Client: A loop on the target carries a phenylalanine that the starting minibinder presses against from both a helix and a loop. The target is a surface-adhesin protein E-like domain-containing protein from Methylocystis.

Its sequence is: MKAPVVFLAAALAQAPVSAAEWLLVSQDGFSKIYIDPASRKIAGDIASVAALTDYDPRAPEAASFKLSEKGLSEIESVRLDCGRRQYSSGGGRWFAGQMADGAARSDYPAKTAWSKVPSFYDGLYAKVCAKN

The binder starts as: PLERLSPEAREIFLRAFRRLRMAYPEFRDIDEDEVLADALRDPEIADEVEAIAARSGDETTAAIAVGDYMAEVLASR

This is the structural model for those sequences.
Amino acid sequence: MKAPVVFLAAALAQAPVSAAEWLLVSQDGFSKIYIDPASRKIAGDIASVAALTDYDPRAPEAASFKLSEKGLSEIESVRLDCGRRQYSSGGGRWFAGQMADGAARSDYPAKTAWSKVPSFYDGLYAKVCAKN
Amino acid sequence: PLERLSPEAREIFLRAFRRLRMAYPEFRDIDEDEVLADALRDPEIADEVEAIAARSGDETTAAIAVGDYMAEVLASR
């Protein structure tokens, strides 16, 4: 009777995609923004990375920006044109708890439009697009 | 048309838009110049932004209130 190993694997399928090793790249009184460095991919000037934004539910912004409805954190696939300092969303997902804990909530699709890197992603841009 | 806002209210609007882009992913790839121009072509929007800025007491409160208002405006379009 050795079927239990399969059940363990199923449980791991929920947990593991794996606690990314989140690296803090910016913060203010409302939010902290992290990247998963292992997710970083670069092809020419185009880079992508998983970004986690963790929101403080006690900040004054939480109620008026409806974070109680959306959740306390999100992970976005961030696409960057490092040569032109431009950004595009590769889509993302909200989570009920902080640091992507708890139930997954709404997700949003990737976009095709590019825009200037938003200022809240300046730290992310610098970290991802740095030349070594 | 883009001159309807006082300099103080314009600064509060730009701060609100930064927060709006952060909280609402559907607005993250919209340039602030486009949103500002579109919002201010409607005199009711410009007047409401000015009124919120004038009554809010401090810039953080004003930026939060303008951001919430603008999120509703943009969602209705």

What surrounds that phenylalanine?

Consultant: It is target Phe120, in a site mixing aromatic and charged side chains. Binder helix 1 lies against Phe120 and Phe65, the following loop reaches Glu74, Glu76 and Lys111, and helix 4 meets Pro60 and Glu61. Every structure and binding effect here is computed, not measured.

Client: Each round mutates the template, the best binder so far. Do aspartate 29 to lysine and glycine 67 to leucine together mature affinity?

Consultant: No, predicted affinity erodes, and no reliable pose emerges. Binder Asp29 forms a salt bridge with target Lys111, which lysine would probably repel. Gly67 in helix 4 has no steady contact, but either mutation could be responsible.

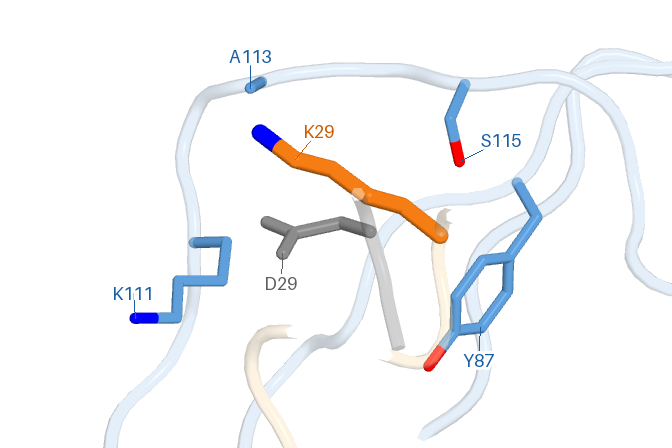
Aspartate 29 to lysine near target Lys111, with the old side chain gray, the new one orange and target residues blue. Here and below, any dashes link polar atoms that lie close in one sampled model; the text goes by what most predictions agree on, which may be fewer bonds.

Client: Do alanine 23 to phenylalanine and tyrosine 24 to histidine make a better binder?

Consultant: No, a poorer one is predicted, with uncertain placement. Binder Ala23, ending helix 1, touches target Phe65 and hydrogen-bonds through its backbone to Lys70, while Tyr24 only grazes that region. The two effects cannot be separated.

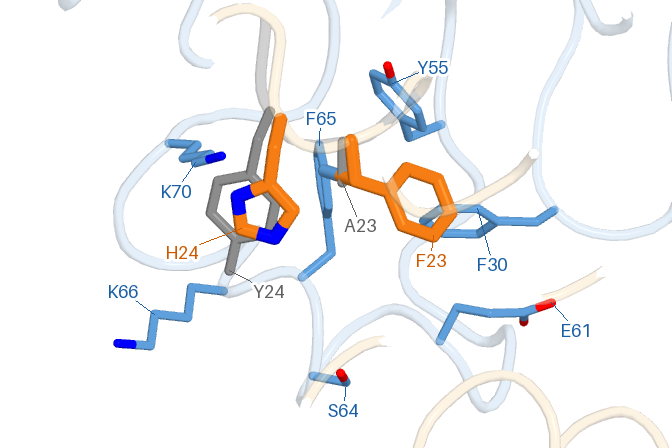
Alanine 23 to phenylalanine and tyrosine 24 to histidine, near target Phe65 and Lys70.

Client: Do proline 25 to leucine and arginine 28 to tyrosine tighten or loosen the complex?

Consultant: They loosen the modelled complex, leaving no dependable pose. In the binder's loop, Pro25 rests on target Tyr108 and Arg28 pairs with Glu74 and Glu76. Losing either the rigid ring or the charge could matter.

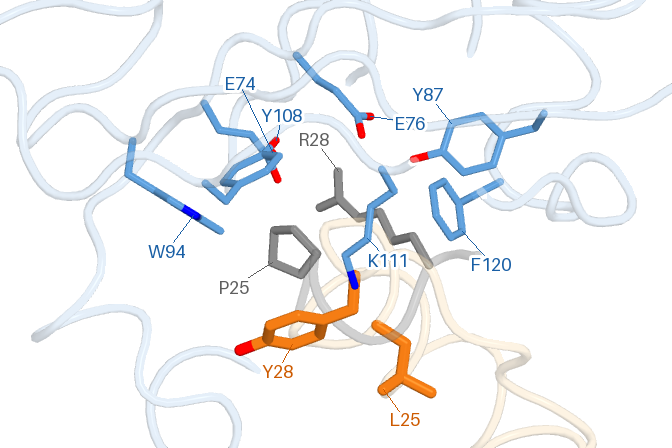
Arginine 28 to tyrosine and proline 25 to leucine, overlaid on the earlier pose near target Glu74, Glu76 and Tyr108.

Client: Are arginine 21 to histidine and alanine 23 to phenylalanine affinity-maturing?

Consultant: Yes, predicted affinity improves, and this becomes the template. Binder His21 keeps arginine's contact with target Pro118 and adds Phe120. Phe23 extends beyond Phe65 to Phe30, Tyr55 and Leu67, plausibly filling a hydrophobic hollow, and Arg15 gains a salt bridge to target Glu61. Neither mutation earns sole credit.

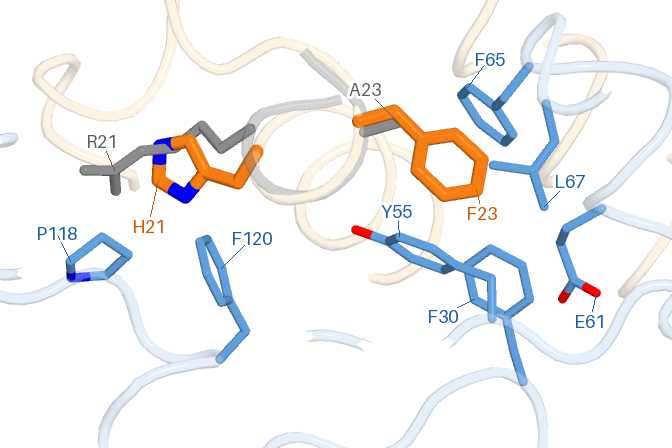
Alanine 23 to phenylalanine and arginine 21 to histidine, with target Phe30, Tyr55, Phe65, Pro118 and Phe120.

Client: Is the version with aspartate 31 to leucine a better binder?

Consultant: No, it is predicted to be far poorer, with no trustworthy pose. Binder Asp31 only brushes target Lys116, so contacts explain little. Its charge, or its influence on the loop's shape, may matter.

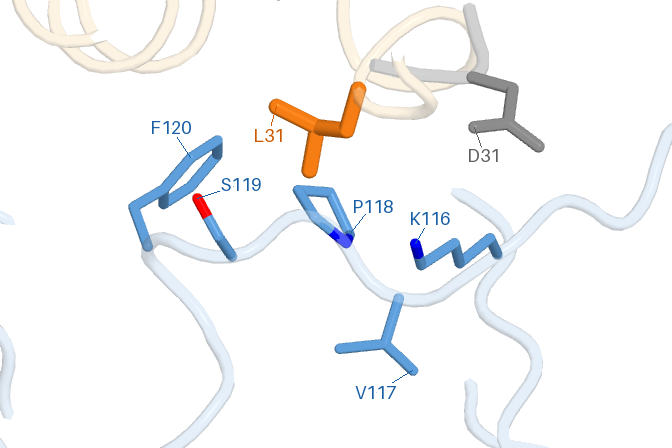
Aspartate 31 to leucine, overlaid on the earlier pose near target Lys116.

Client: What do phenylalanine 23 to histidine and proline 25 to methionine do to the complex?

Consultant: They loosen it greatly in the model, and the pose becomes uncertain. Histidine brings polarity to the target's hydrophobic patch around Phe65, while methionine replaces the rigid ring against target Tyr108. Either might do the damage.

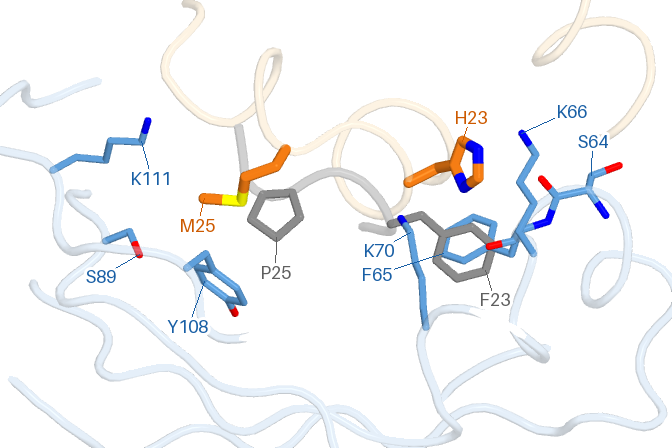
Phenylalanine 23 to histidine and proline 25 to methionine, near target Phe65 and Tyr108.

Client: Would glutamate 26 to glutamine with threonine 60 to tyrosine mature affinity?

Consultant: No, predicted affinity falls sharply, without a convincing pose. Binder Glu26 has a backbone hydrogen bond to target Lys111, and Thr60 in helix 4 touches target Pro60. Lost charge or added bulk could be the cause.

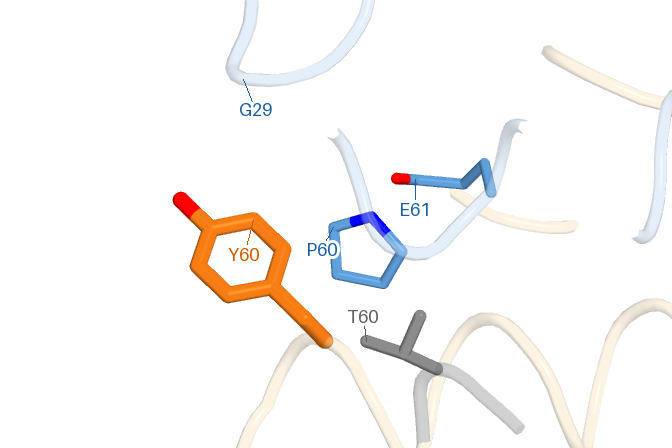
Threonine 60 to tyrosine, near target Gly29, Pro60 and Glu61.

Client: Does arginine 28 to tyrosine alone give a better binder?

Consultant: No, a much poorer one is predicted, with no settled placement. Binder Arg28 bridges target Glu74 and Glu76, lies against Tyr87 and Phe120, and hydrogen-bonds to Tyr108. Tyrosine offers a flat surface but no positive charge, which this acidic spot apparently needs.

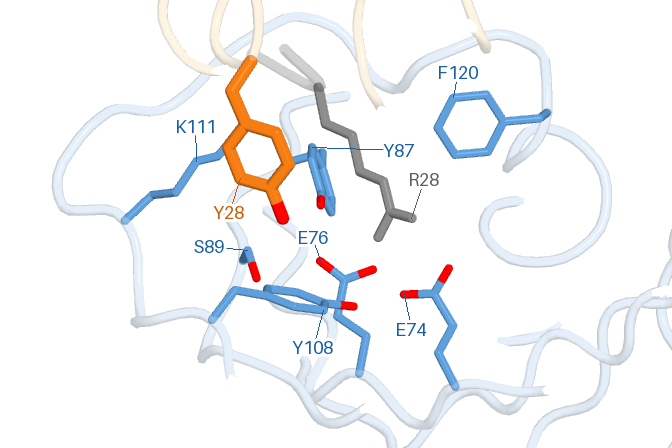
Arginine 28 to tyrosine, among target Glu74, Glu76, Tyr87 and Phe120.

Client: Do phenylalanine 23 to glycine and threonine 60 to arginine tighten or loosen things?

Consultant: They tighten the modelled complex, and both carry forward. Binder Gly23 loses the ring's packing but keeps the backbone bond to target Lys70. Arg60 still touches target Pro60, adding a salt bridge to Glu61 and a hydrogen bond to Gly29's backbone. Binder Met22 also settles against target Tyr55. Arginine looks like the contributor, though this pair cannot establish that.

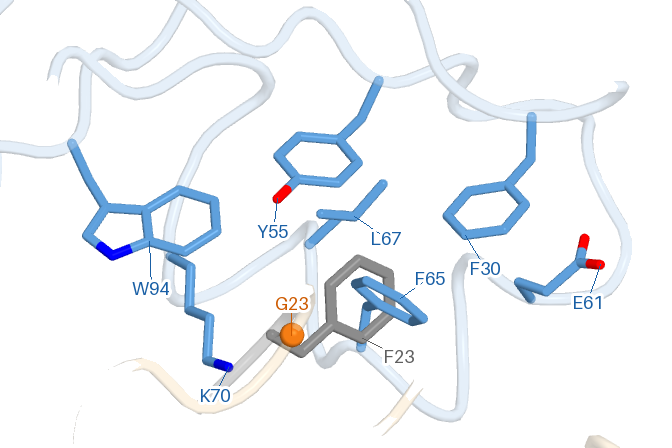
Phenylalanine 23 to glycine, beside target Phe30, Tyr55, Phe65 and Lys70.

Client: Is aspartate 68 to leucine affinity-maturing?

Consultant: Yes, by prediction, and it joins the template. This helix 4 residue trades a hydrogen bond with target Ser64 for packing against it, perhaps sparing a charge from partial burial. Elsewhere, binder Arg19, Pro25 and Asp31 gain contacts with target Glu61, Trp94 and Lys116, respectively.

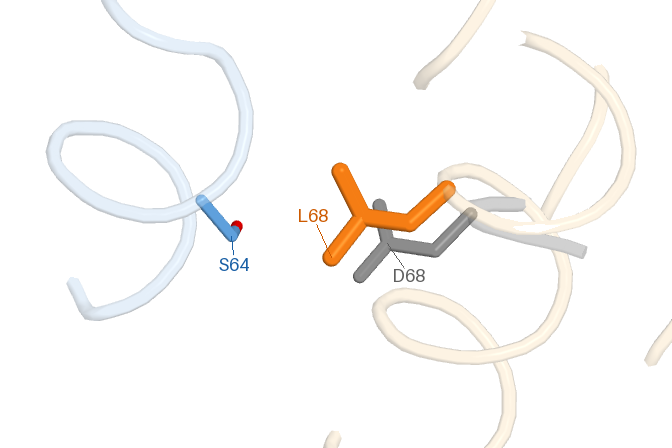
Aspartate 68 to leucine, beside target Ser64.

Client: Does arginine 60 to phenylalanine beat the template?

Consultant: No, predicted binding is far poorer. The ring lies against target Glu61 but cannot reproduce the salt bridge or the hydrogen bond to Gly29. Binder Arg18 also loses its pairing with target Asp28. Position 60 seems to benefit from arginine's charge and hydrogen bonding.

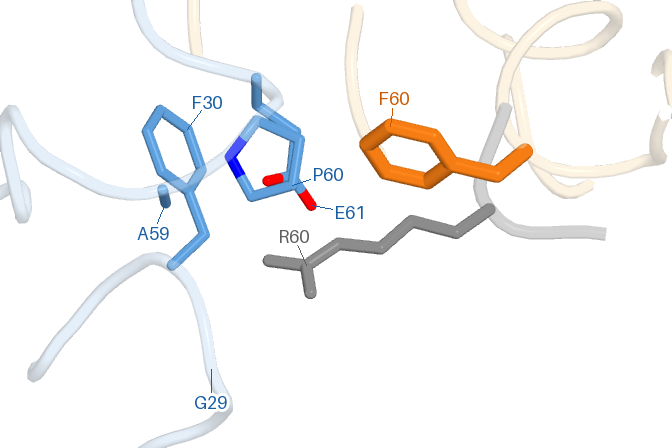
Arginine 60 to phenylalanine, near target Gly29, Pro60 and Glu61.

Client: Is the complex tighter or looser with aspartate 29 to leucine and aspartate 33 to asparagine?

Consultant: Much looser in the model, with no reliable pose. Binder Asp29 pairs with target Lys111, and Asp33 in helix 2 with Lys116. Both replacements are neutral, so lost attraction is a likely reason, though their shares are unknown.

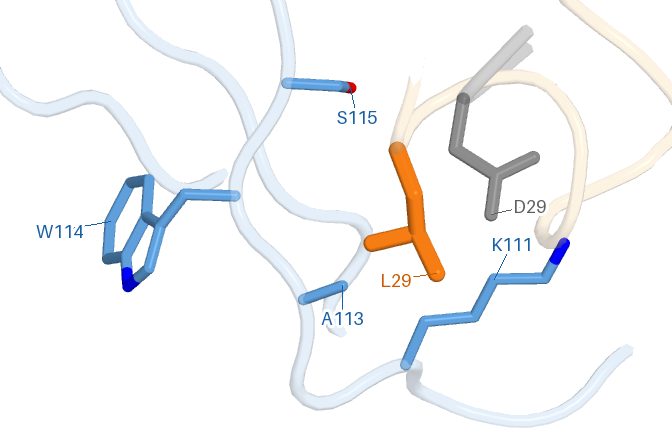
Aspartate 29 to leucine, overlaid on the earlier pose near target Lys111.

Client: Does proline 25 to isoleucine mature affinity?

Consultant: No, predicted affinity drops steeply, and the placement is doubtful. Binder Pro25 nestles against target Trp94 and Tyr108. Variants with leucine, methionine and now isoleucine here all fare worse, suggesting that proline's compact shape or backbone restraint matters beyond hydrophobicity.

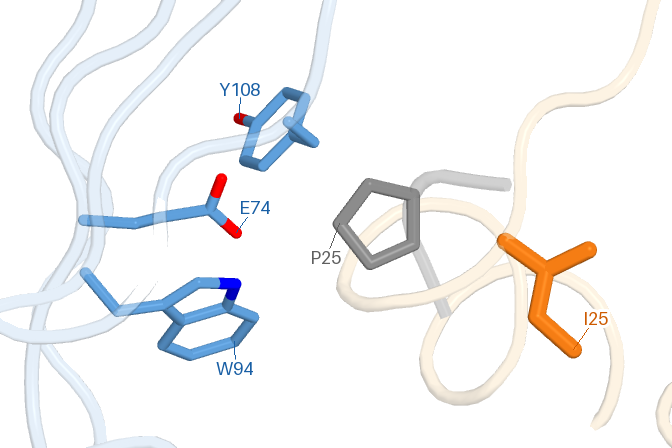
Proline 25 to isoleucine, overlaid on the earlier pose near target Trp94 and Tyr108.

Client: Does glycine 23 to phenylalanine make a better binder?

Consultant: Yes, it is predicted to bind better and becomes the template. The backbone bond to target Lys70 stays, while the ring packs among Phe30, Tyr55, Glu61, Phe65 and Leu67. Binder Leu68 now reaches Phe65 too. This isolates phenylalanine's benefit, suggesting that Arg60 drove the earlier gain and that the setback alongside His24 owed something to replacing Tyr24.

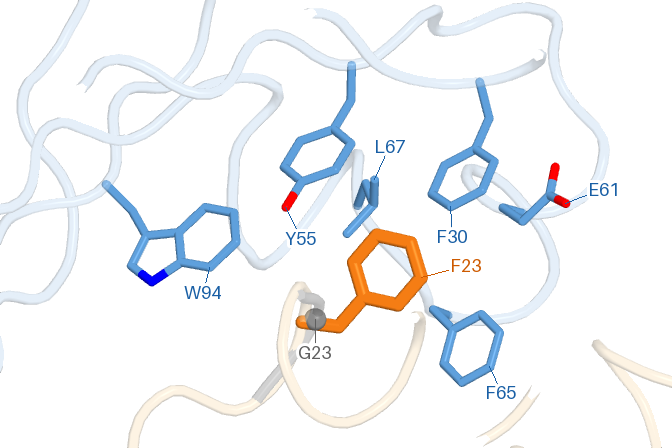
Glycine 23 to phenylalanine, among target Phe30, Tyr55, Phe65 and Leu67.

Client: Does glycine 67 to alanine tighten or loosen the complex?

Consultant: It loosens the modelled complex considerably. Binder Gly67 skims target Phe65, whereas alanine holds no steady contact. Helix 1 contacts rearrange: Arg18 loses target Asp28 to Arg19, and Met22 loses target Phe30 and its backbone bond to Tyr55. Even a methyl group may disturb the fit, consistent with the earlier leucine variant.

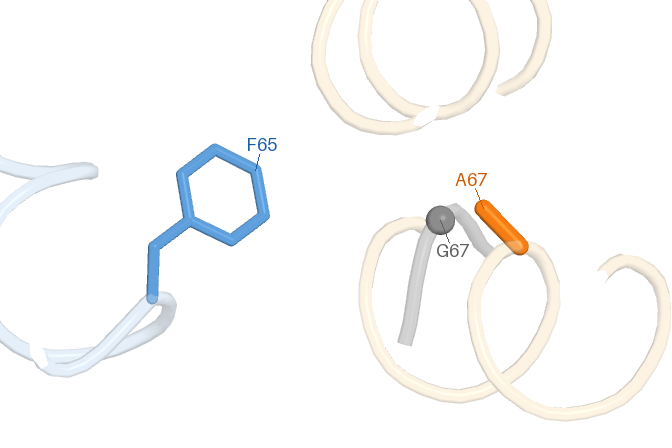
Glycine 67 to alanine, near target Phe65.

Client: Would arginine 15 to serine count as affinity-maturing?

Consultant: No, predicted affinity stays about flat, so the template stands. Despite its earlier salt bridge, this helix 1 arginine has no lasting target contact now, and serine makes none.

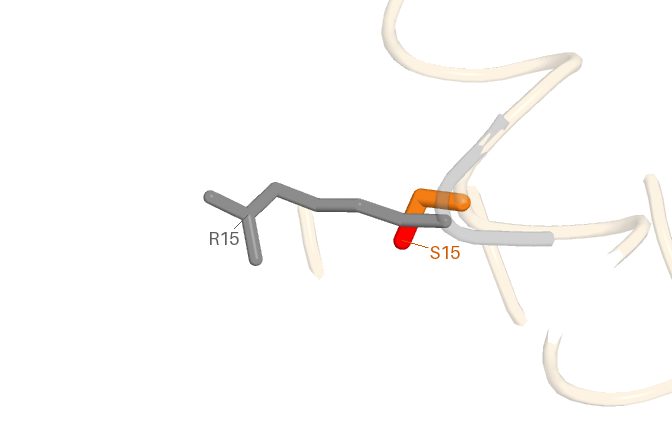
Arginine 15 to serine, with no target residue close enough to draw.

Client: Is the binder better with alanine 51 to arginine?

Consultant: No, the two are predicted to be on par, and alanine stays. Neither side chain engages the target from helix 3, so the added charge presumably finds no partner.

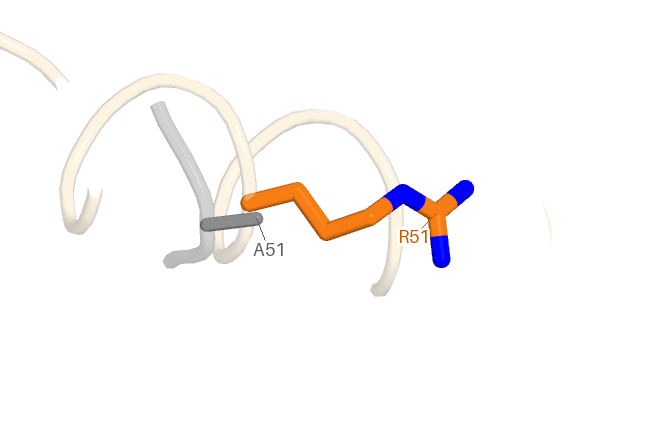
Alanine 51 to arginine, with no target residue nearby.

Client: Does proline 1 to glycine tighten or loosen the complex?

Consultant: Neither; the modelled complex is essentially unchanged, and proline is kept. The binder's first residue makes no steady target contact in either form.

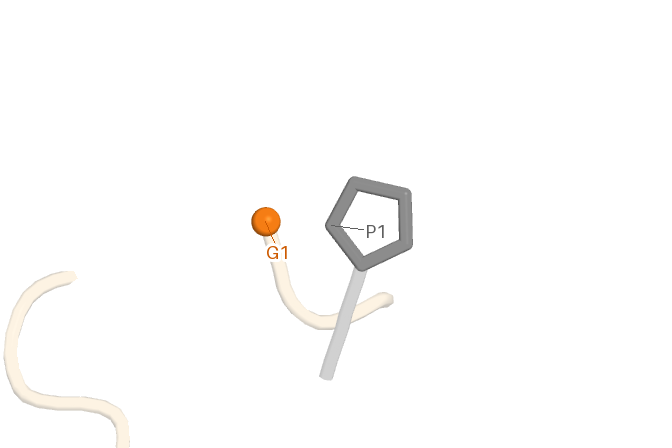
Proline 1 to glycine, with the old binder overlaid on the new pose and no target residue nearby.

Client: Does glutamate 59 to proline mature affinity?

Consultant: No, predicted affinity is roughly level, so glutamate remains. Although next to binder Arg60 in helix 4, this position has no persistent target contact with either side chain.

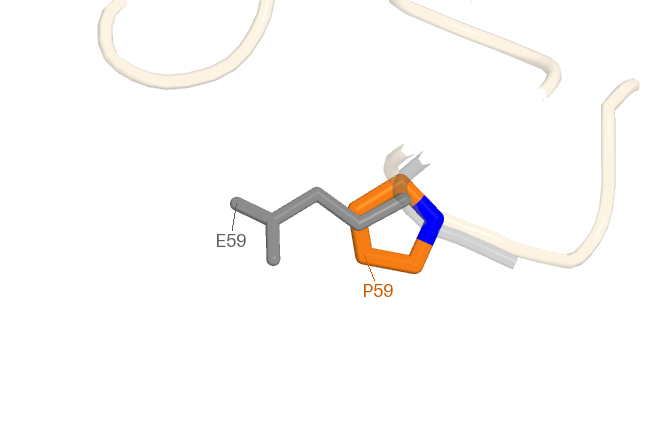
Glutamate 59 to proline, with no target residue close enough to draw.

Client: Which design comes out best?

Consultant: The one carrying arginine 21 to histidine, alanine 23 to phenylalanine, threonine 60 to arginine and aspartate 68 to leucine. It is predicted to bind far better than the start, with a confidently modelled interface.

Its sequence is: PLERLSPEAREIFLRAFRRLHMFYPEFRDIDEDEVLADALRDPEIADEVEAIAARSGDERTAAIAVGLYMAEVLASR

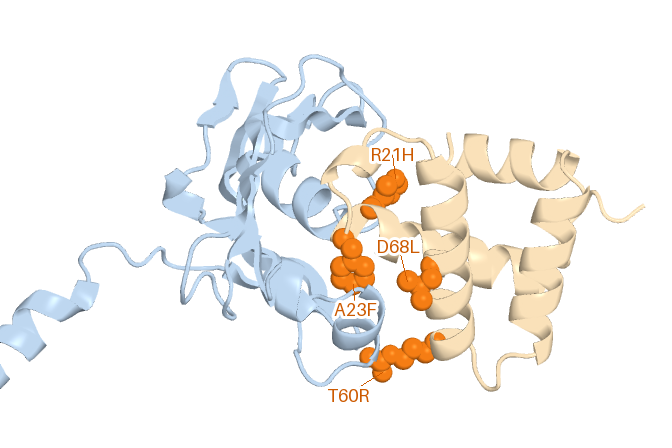
The final complex, with the target pale blue, the binder pale orange and side chains that differ from the start as orange spheres.

Client: What does this target want from a binder?

Consultant: The predictions favor a hydrophobic center flanked by matched charges. Binder Phe23 fills the patch formed by target Phe30, Tyr55, Phe65 and Leu67, with Met22, Ile64 and Leu68 packing nearby. Pro25 suits target Trp94 and Tyr108. His21 lies against target Pro118 and Phe120, though its benefit is never isolated.

Around these, they favor binder Arg28 against target Glu74 and Glu76, Arg60 against target Glu61, and acidic side chains at binder positions 29, 31 and 33 facing target Lys111 and Lys116. Binder Arg18 and Arg19 also pair with the target's acids, but go untested.

The predictions argue against aromatic replacements for Arg28 or Arg60, neutralizing that acidic stretch, replacing Pro25, or adding a side chain at Gly67. The mutations tried at binder positions 1, 15, 51 and 59 make little computed difference.